Biochemist: The target is the bacterial pilus assembly protein TadE: MNGLVAVAFLGFLGRLHAAGVQVANTSQSAARAASLTASSSDALVAARDAVESSTLMPRCSGTPVTEMDWQPSSTGSWQGGSVTVTVRCTVDNQSLSGVWTPGSRTISASDTQPIDRYKR

The starting antibody Fv has heavy (HC) and light (LC) chains, each numbered sequentially: VH: EVQLVQSGAEVKKPGDSLKISCKGSGYEFILSSIGWVRQKPGKGLEWMGIILPHDSVTRYSPSSLGQVSISVDKSISTAYLQWSSLKASDTAMYYCARGRVPLNPNLPFSPYKYWGQGTLVTVSS VL: QSVLTQPPSVSAAPGQKVTISCSGSNSNIGGNWVSWYQQLPETAPKLLIYEDNKRASGIPDRFSGSKSGTSATLGITGLQTGDEADYYCGTSDDSLNTNVFGTGTKVTVL

Predicted complex (target, then binder):
């Protein structure tokens, strides 16, 4: 009995960890994609594309909440600033445990990437 | 420095039209959301709606839908709140606030770090 | 009437701790991040706490936020006279498809 409970609990922890990695990777990929663009409008498109193509989309019980924020450079320009993408995903406990389990949990991460000030 | 500067106080009569403004500076205007929040005399904060400047998508609270119009002019980094016919119950302080830009079609509540100074609208007969 | 309920007022002496509750439901606090705002008299609101428990930049650590189930709490320690203000929680409500603020709490320093 204790061995079976321990294995089931490890399975839950493993899937929870994997979901956390997926959320973090999504925020990183979107922030990186935005930071590599030449303009703020291109950054929005690049970040949206990165989120929509991510492996996170089927993991979440609904559409993940994703937001982008921009910190300007000292001169107020896009180049030399930084961009932050925050991702929040709600996951059913049943999908983590593999058995009927009530409730859900929210997993979030954010990532900040510098924008190259010399990009043309 | 991020700033939101709103148009000045207004004194109006019921039935008048009105358009108030909120000009943003010190940041990339399309990389934000602009929310409108009203505060009636002696009352708490009430969220009215949001606009995304990059594509002009709006969402309204149930109480604001059909009662006001939110718009933006990207070329001058300005958001607007507009009534076609004011009522006495529209007397309130109106704030604009800057939030994060959502990357998907959901428009979740965004924390508002930057606020305008407020525009007092008084509607009396 | 707001779906987020706060006590109308709380008070304490300087140096004391106050807590402000924000009671909601699964469709708002239970599934969405909570923010907290301070509104000093005749001024615009100021963000204190976002994402349930993160302090905004420039906010001293005597302000704290927490969430349990469908209730959120703002804590203020080391109460100062400059903390006399109205405090609001805010979040999304998925059922109403809107954003909501709480009813507001006036903090009085005795």
């Amino acid at each position: 009995m204790n061995g079976l409970v321990a294995v089931a609990f490890l399975g839950f922890l493993g899937r929870l960890h994997a979901a956390g990695v997926q959320v973090a990777n999504t925020s990183q990929s979107a922030a990186r994609a935005a930071s590599l663009t030449a303009s703020s409008s291109d950054a929005l498109v690049a970040a949206r594309d990165a989120v929509e193509s991510s492996t996170l989309m089927p993991r979440c019980s609904g559409t993940p909440v994703t937001e982008m924020d921009w910190q300007p450079s000292s001169t107020g320009s896009w180049q030399g600033g930084s961009v932050t993408v925050t991702v929040r995903c709600t996951v059913d406990n049943q999908s983590l445990s593999g058995v009927w389990t009530p409730g859900s949990r929210t997993i979030s991460a954010s990532d900040t990437q510098p924008i190259d000030r010399y990009k043309r | 420095e991020v700033q939101l500067v709103q148009s000045g106080a207004e004194v109006k009569k019921p039935g008048d039209s009105l358009k108030i403004s909120c000009k943003g500076s010190g940041y990339e205007f399309i990389l934000s959301s602009i929310g409108w929040v009203r505060q009636k005399p002696g009352k708490g904060l009430e969220w009215m709606g949001i606009i995304l400047p990059h594509d002009s998508v709006t969402r309204y609270s149930p109480s604001s839908l059909g009662q006001v119009s939110i718009s933006v002019d990207k070329s001058i980094s300005t958001a607007y709140l507009q009534w076609s016919s004011l009522k006495a119950s529209d007397t309130a302080m109106y704030y604009c606030a800057r939030g994060r830009v959502p990357l998907n079609p959901n428009l979740p509540f965004s924390p508002y770090k930057y606020w305008g100074q407020g525009t007092l609208v008084t509607v009396s007969s | 009437q707001s779906v987020l309920t706060q006590p109308p007022s709380v008070s304490a002496a300087p140096g004391q701790k106050v807590t402000i509750s924000c009671s909601g439901s699964n469709s708002n606090i239970g599934g969405n991040w909570v923010s907290w705002y301070q509104q000093l008299p005749e001024t615009a609101p100021k963000l204190l706490i976002y994402e349930d428990n993160k302090r905004a930049s420039g906010i001293p650590d005597r302000f704290s936020g927490s969430k349990s189930g469908t209730s959120a709490t703002l804590g203020i320690t080391g109460l100062q006279t400059g903390d006399e203000a109205d405090y609001y929680c805010g979040t999304s409500d998925d059922s109403l498809n809107t954003n909501v603020f709480g009813t507001g709490t006036k903090v009085t320093v005795l």

Structural biologist: All structures and effects on binding here are a model's predictions, presumably reasonable but not measured.

Biochemist: HC H54, in CDR-H2, rests against target L44 and hydrogen-bonds to R48. Does H54Q favour or disfavour binding?

Structural biologist: It favours predicted binding and becomes the working design. Glutamine only grazes target L44, while R48 switches its backbone partner from HC L103 to HC P102. HC L103 also reaches target V51, and HC N104 hydrogen-bonds to target T66. Removing the ring may let CDR-H3 settle more closely.

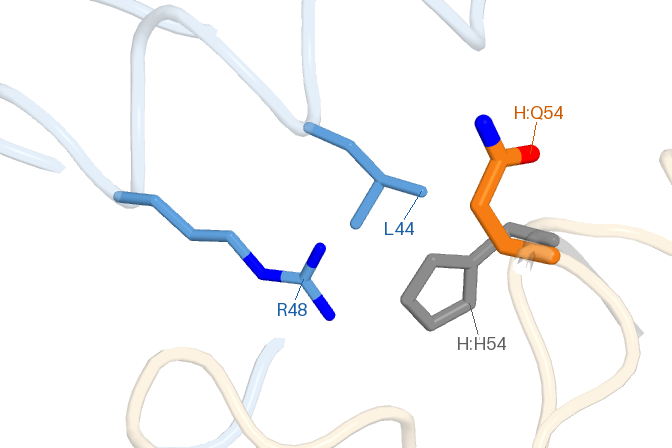
HC H54Q beside target L44 and R48, with the old side chain gray, the new one orange and target residues blue. Only one of the repeated predictions is pictured each time, with dashes for its possible hydrogen bonds; a bond that most other predictions lack is treated as absent in the text.

Biochemist: HC R98, in CDR-H3, forms a salt bridge with target D69. If I introduce R98D, does binding go down?

Structural biologist: Yes, predicted binding drops sharply, and no reliable pose emerges. Aspartate would put like charges together, probably turning attraction into repulsion.

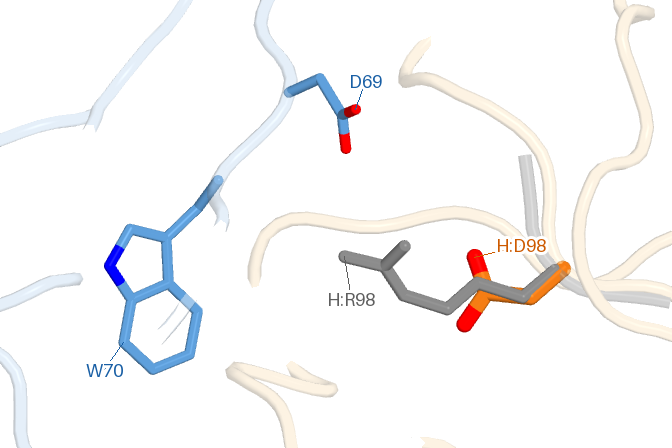
HC R98D overlaid on the earlier design's pose, with target D69 and W70.

Biochemist: HC L31, in CDR-H1, nestles among target S40, L44, W70 and W78. Does the L31A variant bind more tightly than the working design?

Structural biologist: No, modelled binding is far weaker, and the antibody's placement is uncertain. Alanine is probably too small to cover this largely hydrophobic patch.

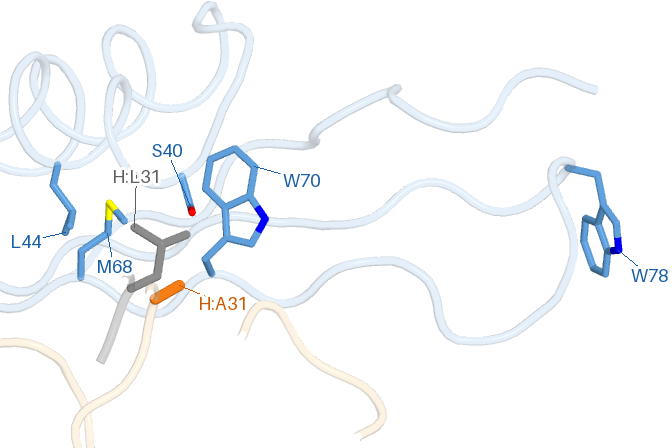
HC L31A with target S40, L44, M68, W70 and W78.

Biochemist: HC G26, in CDR-H1, just brushes target P72. Does G26N help or hinder binding?

Structural biologist: Neither, by prediction, so glycine stays. Asparagine makes the same glancing contact, suggesting that it has little to offer at this edge.

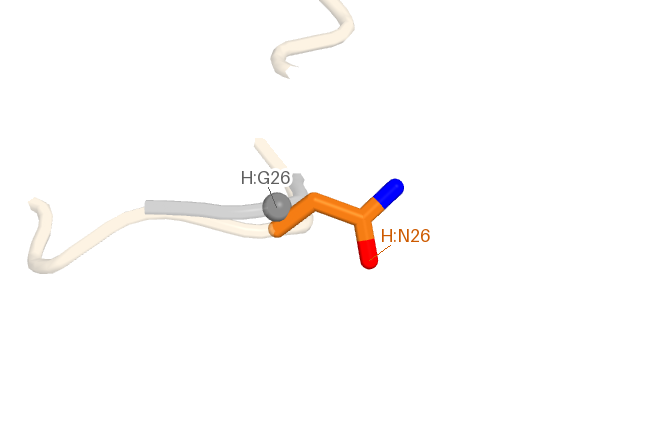
HC G26N, with no target residue near enough to draw.

Biochemist: Back to HC L31, against target S40, L44, W70 and W78. Does binding fall with L31Y?

Structural biologist: Yes, it is predicted to fall steeply. There is no dependable pose to inspect, but tyrosine's broad, rigid ring may not fit the space that leucine occupies.

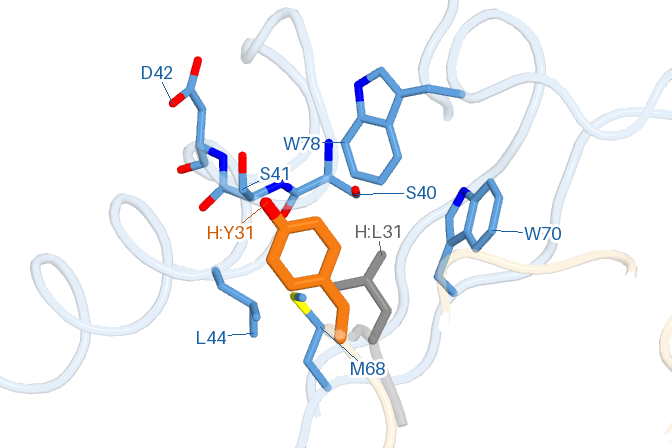
HC L31Y overlaid on the earlier design's pose, with target residues including S40, L44, W70 and W78.

Biochemist: HC L103, in CDR-H3, lies among target A47, R48, V51, T66, E67, M68 and V85, with a backbone-to-backbone hydrogen bond to T66. Does L103I bind more tightly?

Structural biologist: No, computed binding is much weaker, with no convincing pose. Isoleucine is the same size but branches nearer the backbone, which may suit this pocket between helix and strands poorly.

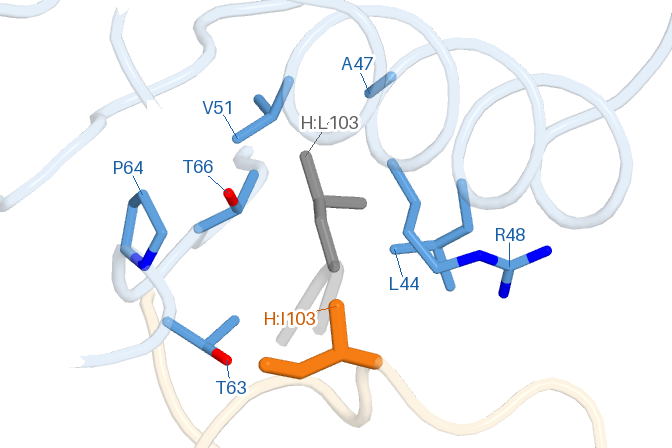
HC L103I with target residues including A47, R48, V51 and T66.

Biochemist: Next door, the backbone of HC P102 hydrogen-bonds to target R48. Is P102A favourable or unfavourable?

Structural biologist: Strongly unfavourable for predicted binding, and the complex's arrangement is unclear. Proline restricts the backbone, so it may hold CDR-H3 in the shape that presents its neighbours to the target.

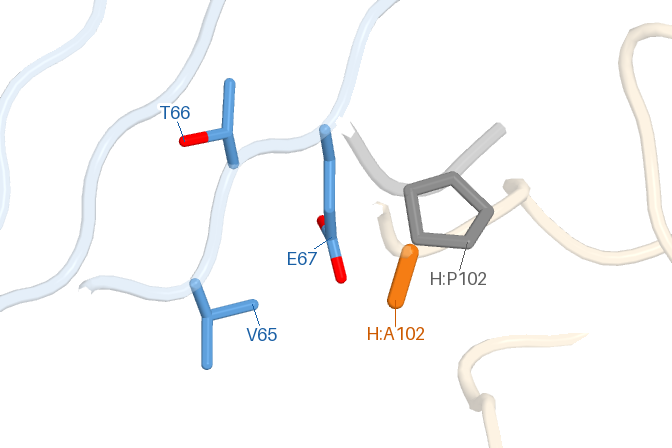
HC P102A with target V65, T66 and E67.

Biochemist: HC P105, in the same loop, has no consistent contact with the target. If I introduce P105D, does binding go down?

Structural biologist: No, predicted binding goes up, and P105D joins H54Q in the working design. Aspartate makes no lasting contact either, so the contacts don't explain the gain.

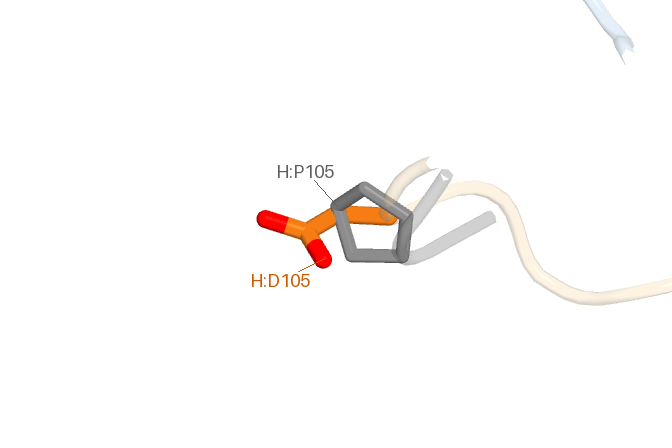
HC P105D, with no target residue close enough to show.

Biochemist: HC L103 still occupies its pocket, from target A47 and V51 across to M68 and V85. On this background, does L103I tighten binding?

Structural biologist: No, it is again expected to be far weaker, so leucine stays. This time there is a pose: isoleucine keeps most contacts but loses target V51. Target R48 bonds to its backbone instead of HC P102's, and HC N106 gains a hydrogen bond to the target T63 backbone. Leucine's shape probably fills the pocket better.

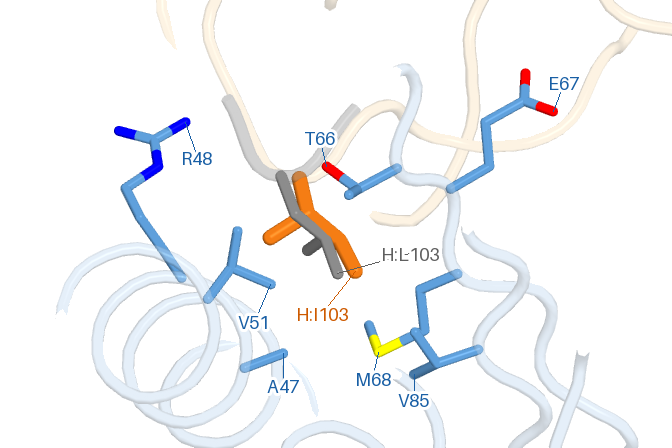
HC L103I with target A47, R48, V51, T66, E67, M68 and V85.

Biochemist: HC R100, in CDR-H3, lies along target E67 and D69, forming a salt bridge with E67. What does R100I do to binding?

Structural biologist: It heavily disfavours modelled binding and leaves no trustworthy pose. A short hydrophobic side chain cannot pair with these acidic residues, which likely accounts for the loss.

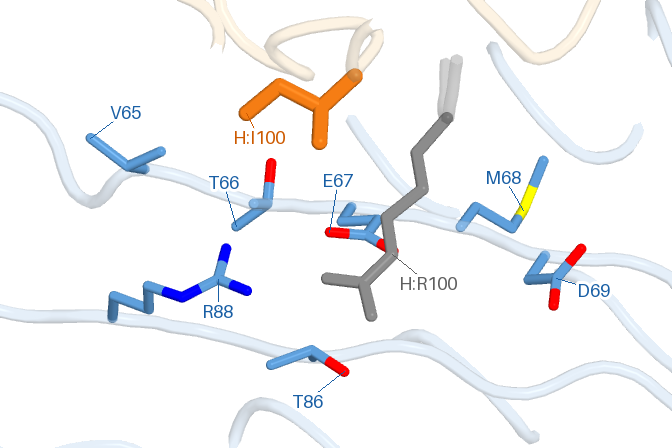
HC R100I with target residues including E67, M68 and D69.

Biochemist: HC L31 now touches target S40, W70 and W78. Does binding drop with L31I?

Structural biologist: No, predicted binding rises greatly, and the working design takes this mutation. Isoleucine keeps target S40 and W70 and trades W78 for M68. HC N106 gains contacts with target T63, P64 and V65, although hydrogen bonds from HC E28 to target S40 and LC G31 to target R88 disappear. Given the alanine and tyrosine results, this site seems to prefer a medium aliphatic side chain, with isoleucine's branching the better fit.

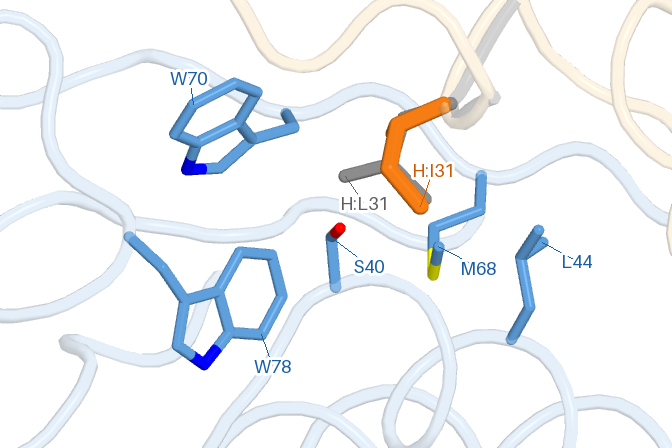
HC L31I with target S40, L44, M68, W70 and W78.

Biochemist: So HC N106, in CDR-H3, now lies against target T63, P64 and V65 and hydrogen-bonds to the T63 backbone. Does N106D bind more tightly?

Structural biologist: No, computed binding is weaker. Aspartate touches only target T63, without the hydrogen bond. New contacts from HC V2 to target P72 and HC E28 to target W78 apparently don't compensate. Asparagine's amide can donate a hydrogen bond to a backbone carbonyl and aspartate cannot, which may be the difference.

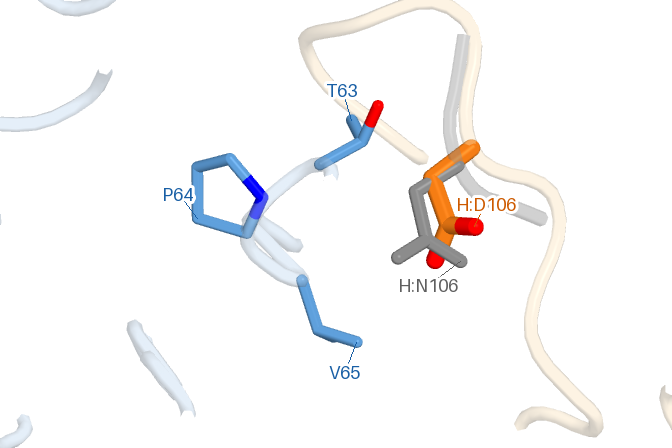
HC N106D with target T63, P64 and V65.

Biochemist: HC I30, in CDR-H1, leans on target S41. Does I30L favour or disfavour binding?

Structural biologist: It strongly disfavours predicted binding. Leucine leaves target S41 and only skims L44. The HC E28 and LC G31 hydrogen bonds return, but HC N106 loses target P64 and V65, and HC S110 loses its hydrogen bond to target E67. The altered shape may shift how the whole antibody sits.

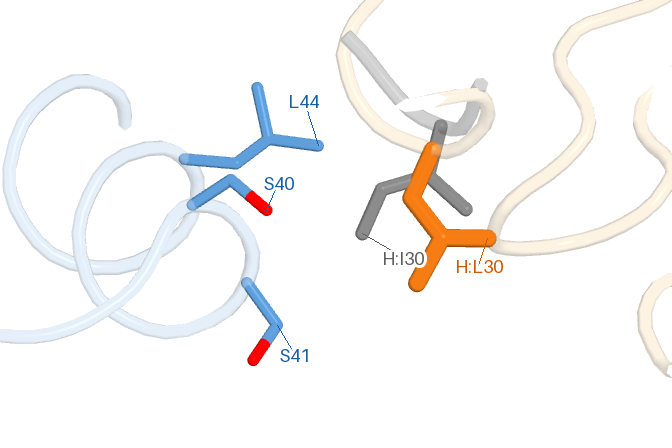
HC I30L with target S40, S41 and L44.

Biochemist: HC V101, in CDR-H3, contacts target L44 and M68, pairing backbones with M68. If I introduce V101L, does binding go down?

Structural biologist: No, predicted binding holds steady, and valine stays. Leucine keeps target L44 and the backbone bond but loses the packing against M68. Target R48 gains a salt bridge with HC D55 and loses its bond to HC P102. HC E28 bonds to target S40 again, while HC L103 leaves target E67. These changes plausibly cancel out.

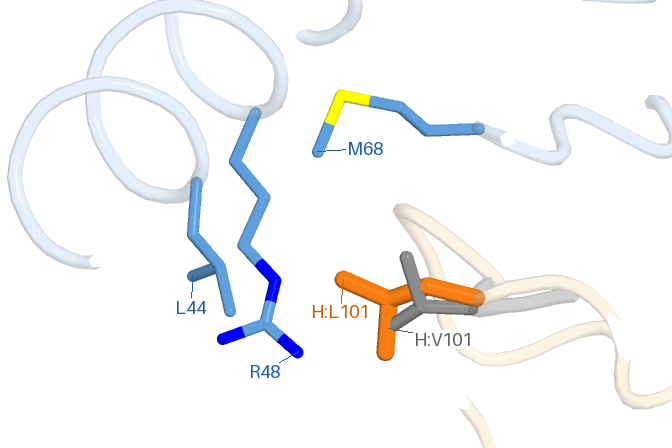
HC V101L with target L44, R48 and M68.

Biochemist: Which design comes out best overall?

Structural biologist: HC L31I/H54Q/P105D, with a confidently modelled interface and far better predicted binding than the start: VH: EVQLVQSGAEVKKPGDSLKISCKGSGYEFIISSIGWVRQKPGKGLEWMGIILPQDSVTRYSPSSLGQVSISVDKSISTAYLQWSSLKASDTAMYYCARGRVPLNDNLPFSPYKYWGQGTLVTVSS VL: QSVLTQPPSVSAAPGQKVTISCSGSNSNIGGNWVSWYQQLPETAPKLLIYEDNKRASGIPDRFSGSKSGTSATLGITGLQTGDEADYYCGTSDDSLNTNVFGTGTKVTVL

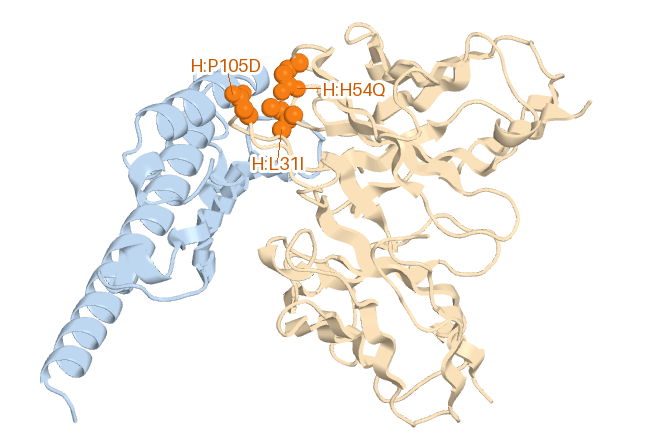
The whole final complex, with the target pale blue, the binder pale orange and side chains that differ from the start as orange spheres.

Biochemist: What does this target want from a binder?

Structural biologist: The predictions favour a CDR-H3 whose backbone pairs with the target strand at T66 and M68. Around that pairing, they favour leucine in the pocket at HC 103, proline at HC 102, valine or leucine at HC 101 and asparagine's amide at HC 106. Arginines at HC 98 and 100 complement target D69 and E67.

Elsewhere, they prefer isoleucines at HC 30 and 31, glutamine at HC 54 and, for unclear reasons, aspartate at HC 105. LC N32 and W33 meet the target around R88, though no variant tests them.

They argue against removing either arginine, placing an acid at HC 106, or putting a tiny or aromatic side chain at HC 31. They also warn against treating leucine and isoleucine as interchangeable, since the preferred branching depends on the site.